# Mutating a nanobody against an Actinomadura DUF5753 protein

The surface this nanobody covers is one face of a helix, with a neighboring strand and a loop, on a DUF5753 domain-containing protein from Actinomadura. It has a hydrophobic middle, acidic side chains along one edge and an arginine just beyond the helix.

Target sequence, possibly one domain of the protein: MSAATKTATAKTCPAWCAGDHADSADYRHHQGRGITPTFGLYASISWSEPLTATARAMDAGPKVFFKVGDGSLSLTAQQATDLAEVMEELERDDAAGLLRDMVARIERAS

Starting nanobody: DVQLVESGGGLVQPGGSLRLSCAASESIAGIFLMAWYRQGPGEQRELVAVIADNGGTLYADSVKGRFTISRDNAKNMVYLLMSNLRPEDTAVYYCNRPFHRPWGQGTQVTVSS

Folding the sequences together gives this model.
């Protein structure tokens, strides 16, 4: 038996998850490692996986935490996609690429 | 569809300032991104500035430091404060959600001596 309370398979832990969880009775909190491709950009993924029927009714799905300069946003996958398109229009390809990478990680894990 | 009405354009000399307004027909409080675009003579429409619902802003390099976008969700208004205007800023200015239709009538800004 592994030492963790969670014996991971691809189905029980999203591939982007770093493996340490801050669980409660109702949720398993997944946190991915932050990605900083350059100074002033950061993103990570989190998800409060529902463990009860009540929690499942309130599930908002994975979120992208995104920082650019002094600003930060907590984004759905769709919002991250929309913002990546804006960044491309502004020729901020590093920011757009980061956002699209986060969305791709979420989509591969679903 | 949200109806958007742009206003505040006009004729101004180089170095001048203008403040554009965008009035929305519906609440913008739940809208993630609002933007200003412009289209100069013979040019394609280009993104100028974007503001997120939390107040975060992004600007095209050509206007950074001269233009300021803001939003007032309570009044359903988006603004563009333009300073140090140049002839190259001459365009019809439009307010919209990025990548949404329809476009409003726009407001003409002309920077000329």
């Amino acid at each position: 038996m592994s030492a963790a309370t969670k014996t991971a398979t691809a189905k029980t832990c999203p591939a982007w998850c770093a493996g340490d969880h801050a669980d409660s009775a109702d949720y398993r909190h997944h946190q991915g490692r932050g990605i900083t491709p350059t100074f002033g950009l950061y993103a990570s993924i989190s998800w409060s996986e529902p463990l009860t029927a009540t929690a499942r009714a309130m599930d908002a799905g994975p979120k992208v935490f995104f920082k650019v300069g002094d600003g930060s946003l907590s984004l759905t996958a769709q919002q991250a996609t929309d913002l990546a398109e804006v960044m491309e229009e502004l020729e901020r390809d590093d920011a757009a690429g980061l956002l699209r990478d986060m969305v791709a990680r979420i989509e591969r894990a679903s | 569809d949200v109806q958007l009405v742009e206003s505040g354009g006009g004729l101004v000399q180089p170095g001048g300032s203008l403040r554009l307004s965008c009035a929305a027909s519906e609440s913008i409080a739940g809208i993630f991104l609002m933007a200003w675009y412009r289209q100069g003579p013979g040019e394609q429409r280009e993104l100028v500035a974007v503001i997120a619902d939390n107040g975060g802003t992004l600007y095209a390099d050509s206007v950074k430091g001269r233009f300021t976008i803001s939003r007032d969700n309570a009044k359903n208004m988006v603004y563009l404060l333009m300073s140090n205007l140049r002839p190259e800023d001459t365009a019809v200015y439009y307010c919209n959600r990025p990548f949404h239709r329809p476009w409003g009538q726009g407001t003409q800004v002309t920077v000329s001596s």

All structures and binding effects here are computed, not measured. Numbering runs sequentially along each chain rather than by an antibody scheme.

At the start, binder F32 in CDR1 rests on target L73, L75 and Q79. From CDR2, V50 meets target V86, L58 covers M87 and L90, and N54 reaches the strand. From CDR3, P98 and F99 lie against the helix around target V86, while framework L47 meets target E89 and L90. Target R92 forms a hydrogen bond with the backbone of binder Y59 and a salt bridge with binder D61, with the like charge of binder K64 nearby.

## The helix face and the arginine beyond it

In trial 1, the binder carrying L58T/F99T is predicted to roughly match the starting design in binding. In CDR2, T58 keeps target L90, gives up M87 and adds a hydrogen bond to R92. In CDR3, F99 covers target E85, V86 and E89, whereas T99 only grazes E85. Binder L33 also settles against target L83. Gains and losses may cancel, and neither mutation is kept.

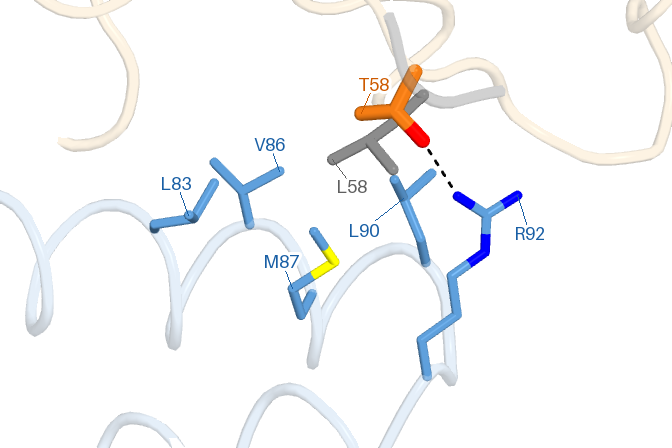
L58T with target L83, V86, M87, L90 and R92; the old side chain is gray, the new one orange and the target's residues blue. Each close-up shows one of several predicted models, with close polar atoms joined by dashes; only those that persist from model to model count as bonds in the text.

Trial 2, L33Q/Y59M: a far worse binder by prediction. Beforehand, L33 in CDR1 lightly touches target L83 and V86, and Y59 in CDR2 bonds to target R92. The variant cannot be placed reliably, so its contacts are unknown. Since methionine retains the backbone that makes this bond, a polar glutamine beside the hydrophobic helix face is the likelier problem.

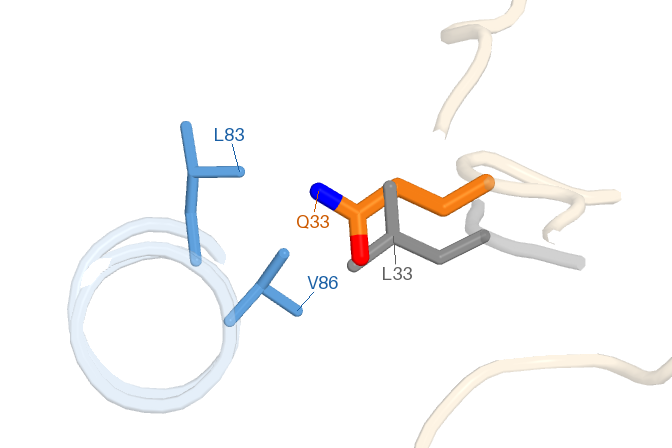
L33Q with target L83 and V86.

With I31V/H100R in trial 3, the modelled hold on the target is essentially unchanged. Neither position 31 in CDR1 nor position 100 in CDR3 makes a lasting contact before or after. Arginine could in principle pair with the acidic edge of the helix, but no such pair appears. The starting design stays.

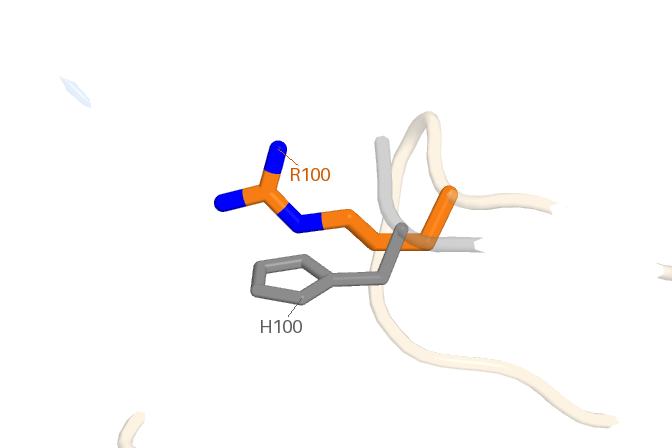
H100R, with no target residue near enough to draw.

In trial 4, L33A/F99H is expected to make the binder stick much less tightly. No dependable arrangement of the complex emerges. Alanine shortens the CDR1 side chain that reaches toward target L83 and V86, while histidine puts a more polar ring where F99 meets target E85, V86 and E89. Both trials that replace L33 so far fare badly, suggesting that its bulk matters, though neither isolates it.

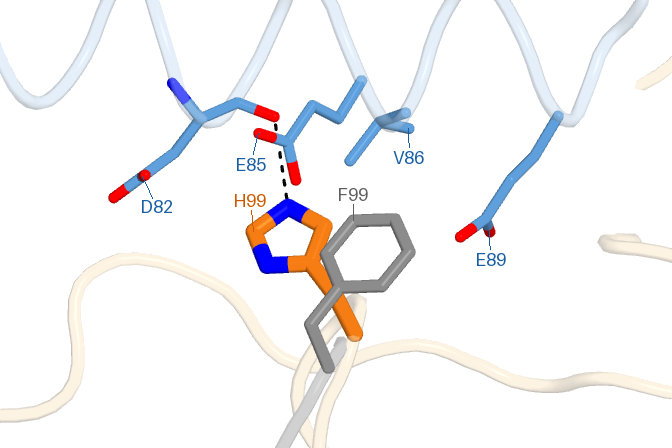
F99H with target D82, E85, V86 and E89.

## The two ends of the hydrophobic patch

Given F32L/L58D in trial 5, predicted binding drops sharply. The mutations remove the CDR1 ring from target L73, L75 and Q79 and replace the CDR2 leucine over target M87 and L90 with a carboxylate. The variant's position on the target is uncertain. Burying a charge against nonpolar side chains is usually costly, but the lost ring could matter as much.

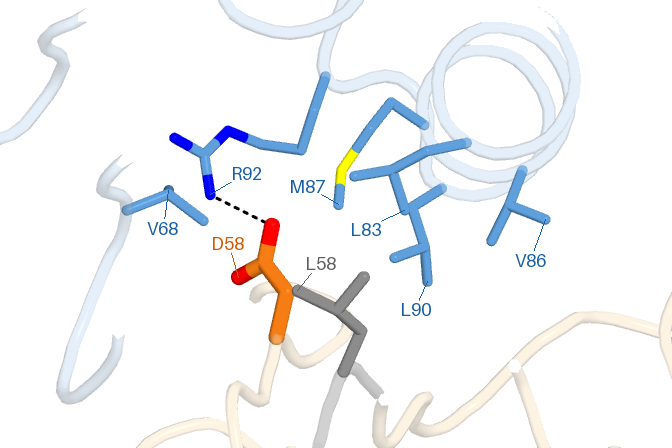
L58D with target V68, L83, V86, M87, L90 and R92.

Trial 6 compares F32W/L58Q with the best design so far, still the starting one, and the starting design is the better predicted binder. W32 keeps target L75 and Q79 but exchanges L73 for L83. Q58 still lies on target M87 and L90 and adds a hydrogen bond to R92. These contacts do not readily explain the loss; the larger ring may fit less well, or the amide may pay for leaving water.

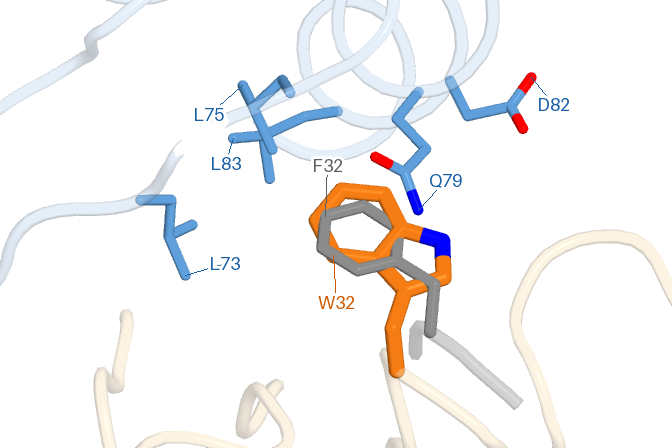
F32W with target L73, L75, Q79, D82 and L83.

In trial 7, the binder carrying F32Y/F99Y underperforms the starting design in computed binding. Each ring gains only a hydroxyl, yet the nanobody shifts on the target. Y32 retains target Q79 and loses both leucines, Y99 trades target E85 and E89 for D82 while keeping V86, and binder L58 reaches target V68. The lost hydrophobic contact at position 32 is a plausible cost.

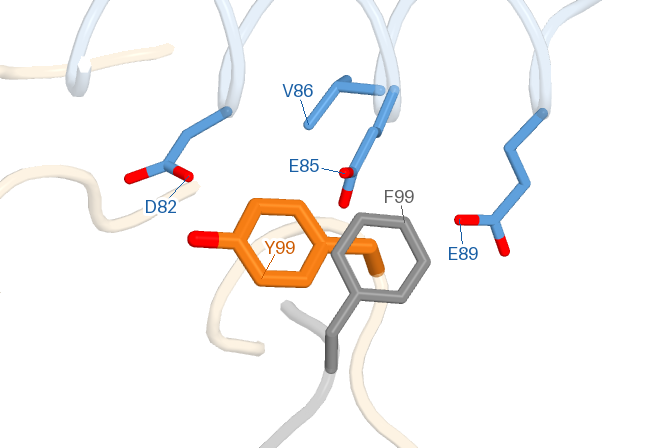
F99Y with target D82, E85, V86 and E89.

Trial 8, N54F/L58G: a much weaker predicted binder. Both mutations fall in CDR2, and no reliable model of the complex results. N54 lies against target L73 and hydrogen-bonds to the backbone of S72, a bond that a phenylalanine side chain cannot make. Glycine leaves nothing to cover target M87 and L90 and may also make CDR2 more flexible.

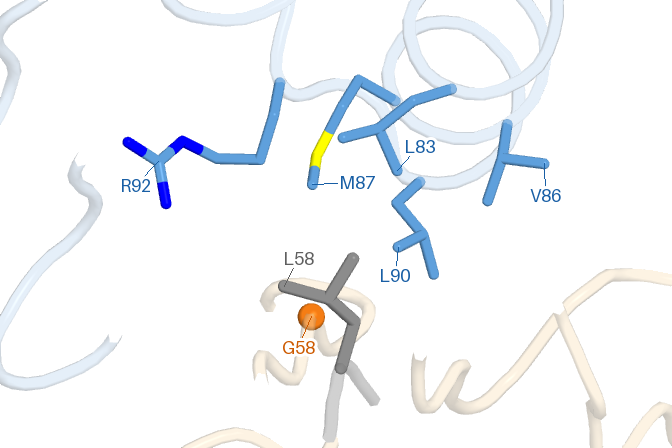
L58G with target L83, V86, M87, L90 and R92.

With F32L/Y59R in trial 9, the predicted hold loosens greatly, and the new contacts cannot be assigned. Leucine lacks the broad face that F32 offers target L73, L75 and Q79. Arginine at 59 adds a positive charge to a residue whose backbone meets target R92. F32L has now appeared in two large losses, which casts suspicion on it without separating it from its partners.

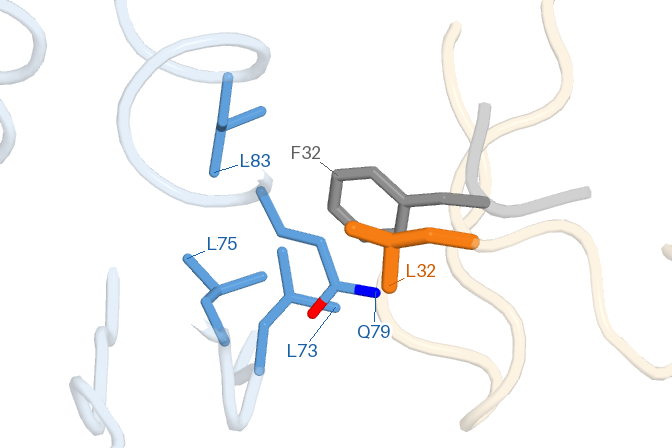
F32L with target L73, L75, Q79 and L83.

## The strands and the acidic edge

In trial 10, N54D/F99Y makes the modelled binder stick less tightly. In CDR2, D54 loses the hydrogen bond to target S72 and only brushes L73 and S74. In CDR3, Y99 leaves target E85, V86 and E89 to lie against D82 and hydrogen-bond with it. As in trial 7, the nanobody moves and its L58 meets target V68, so the shared tyrosine may be drawing it into a less favorable position.

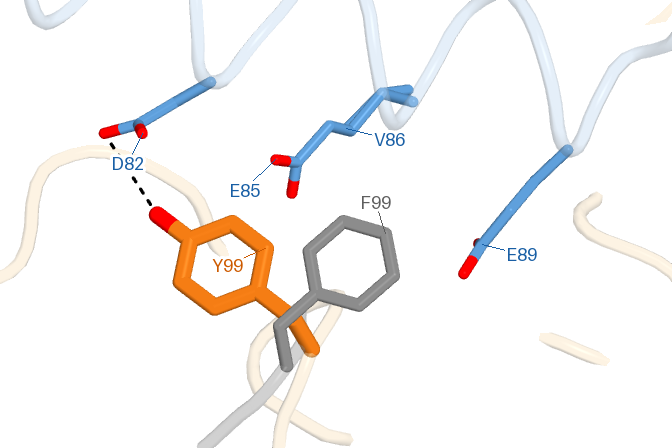
F99Y beside target D82, E85, V86 and E89.

Given G55D/R101E in trial 11, computed binding falls steeply. Neither G55 in CDR2 nor R101 in CDR3 has a steady partner on the target, and the variant has no trustworthy placement, so contacts offer no explanation. The added negative charge may be unwelcome near an acidic helix, or the loops may change shape.

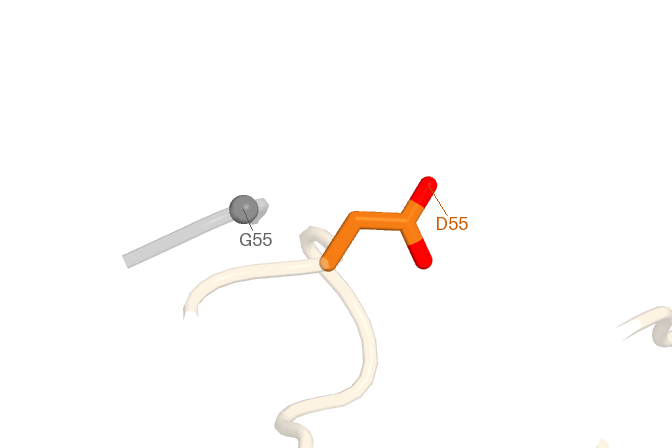
G55D, with no target residue close enough to appear.

Trial 12 sets A52T/F99T against the starting design, and the better predicted binder is the variant. In CDR2, A52 hardly reaches target L73, whereas the larger, branched T52 rests against it. T99 gives up the phenylalanine's packing and just skims target E85 and E89, while framework Y37 gains a hydrogen bond to target E89. The smaller residue may leave room for that bond, although F99T does not produce it in trial 1. The credit belongs to the pair, and both mutations are carried forward.

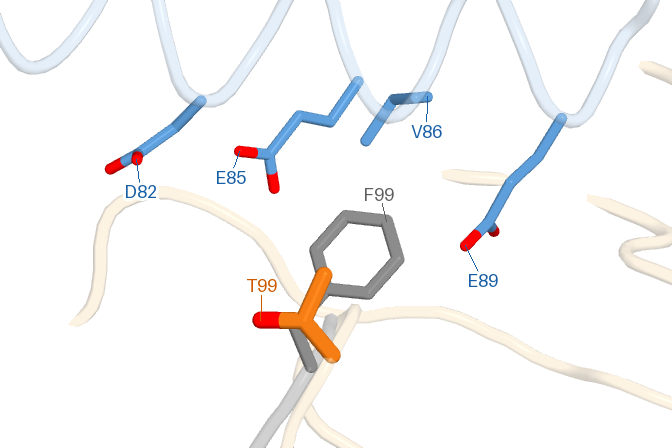
F99T with target D82, E85, V86 and E89.

In trial 13, the binder with N54T/G56F added is predicted to far outperform the best design so far. Within CDR2, position 54 now touches target L73 only lightly, whether as asparagine or threonine. G56 has no steady contact, but F56 spreads over target V68, G71 and L73, and the backbone of binder Y59 regains its bond to target R92. A flat ring suits this patch, where a glycine leaves space beside two aliphatic side chains. That makes G56F the likelier contributor, though it is not tested alone. Both mutations are kept.

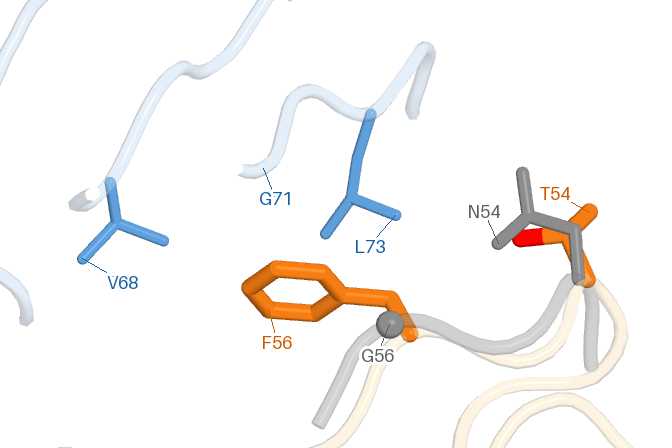
G56F and N54T with target V68, G71 and L73.

Trial 14, F56M/Y59W: no clear change in predicted binding. M56 covers the same target V68, G71 and L73, suggesting that a flexible hydrophobic side chain can stand in for the ring. W59 preserves the backbone bond to target R92. Binder Y37 loses its bond to target E89, while binder K64 is no longer close to R92, and these effects may offset each other. Neither mutation is adopted.

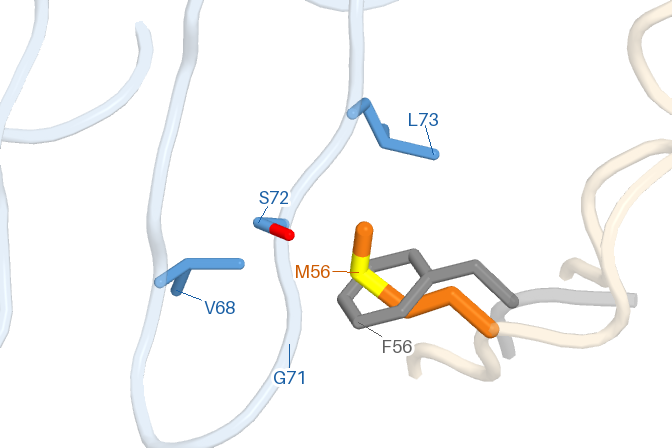
F56M with target V68, G71, S72 and L73.

## Along the helix, from its first turns to the loop

With F32P/T99V in trial 15, the computed hold becomes far looser. In the best design so far, F32 sits on target L75 and Q79, and T99 grazes target E85 and E89; the variant cannot be positioned with confidence. Valine is close to threonine in size and shape, so proline is the stronger suspect, since it both removes the aromatic ring and constrains the CDR1 backbone.

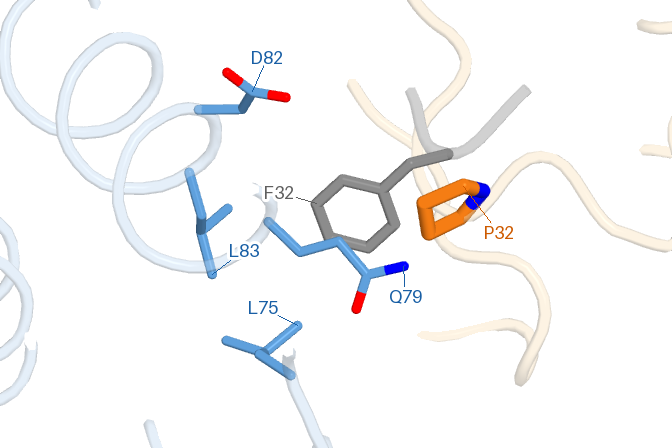
F32P with target L75, Q79, D82 and L83.

In trial 16, F32N/L33M is predicted to make the binder stick far less tightly. N32 keeps target Q79 but loses L75, while M33 retains the leucine's contacts with target D82 and L83 and adds V86. The longer reach at 33 does not rescue the design. A small polar amide is probably a poor replacement for the ring against target L75.

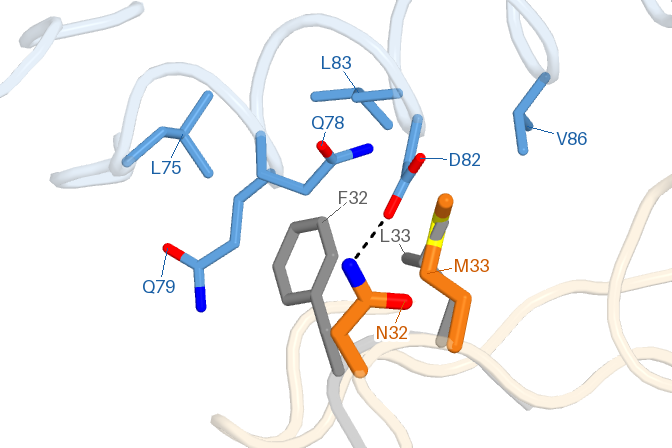
L33M and F32N with target L75, Q78, Q79, D82, L83 and V86.

Given Y59N/T99V in trial 17, modelled binding stays about level. N59 maintains the bond to target R92, as expected of a backbone interaction. V99 rests on target D82 in place of the threonine's faint contacts with E85 and E89, and binder K64 no longer sits near target R92. Tolerance of T99V here points further to F32P as the problem in trial 15. Neither mutation is carried forward.

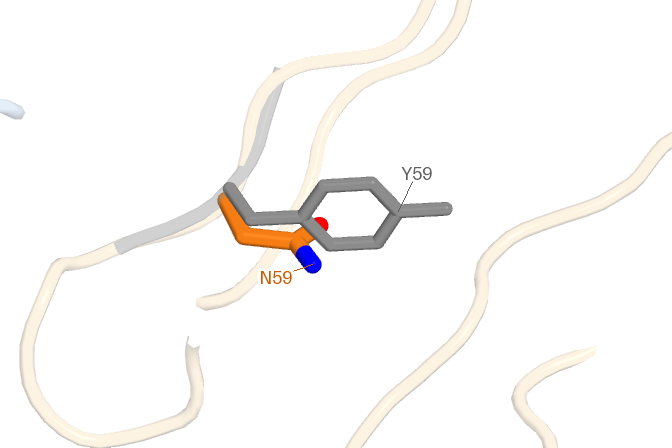
Y59N, with no target residue near enough to draw.

## The whole interface

The best design overall comes from trial 13. It carries A52T/N54T/G56F/F99T, has a confidently modelled interface and is predicted to bind far better than the start.

Final nanobody: DVQLVESGGGLVQPGGSLRLSCAASESIAGIFLMAWYRQGPGEQRELVAVITDTGFTLYADSVKGRFTISRDNAKNMVYLLMSNLRPEDTAVYYCNRPTHRPWGQGTQVTVSS

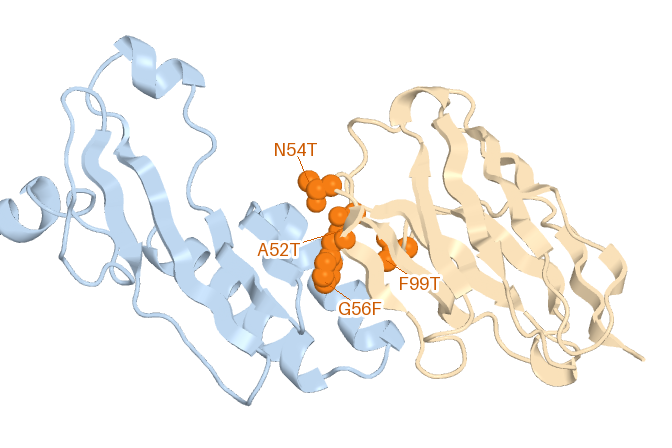
The final complex, with the target pale blue, the binder pale orange and the side chains that differ from the start as orange spheres.

The predictions favor a binder that covers both the helix face and the adjoining strands with hydrophobic side chains. In CDR1, that means F32 against target L75 and Q79, and L33 against target D82 and L83. Every variant replacing either fares worse, though always with a second mutation present. In CDR2, they favor a sizeable nonpolar residue at 56, phenylalanine or methionine, over target V68, G71 and L73. Binder L47, V50, L58 and P98 complete the cover of target V86, M87 and L90, and threonines at binder positions 52 and 99 are favored as a pair.

Polar contacts line the rim: binder Y37 bonds to target E89, while binder D61 and the backbone at 59 engage target R92. The side chain at 59 appears less critical, with tyrosine, tryptophan and asparagine all accommodated. As far as paired mutations can show, the predictions argue against aspartate or glycine at binder position 58, tyrosine at 99, and acidic residues introduced together at 55 and 101.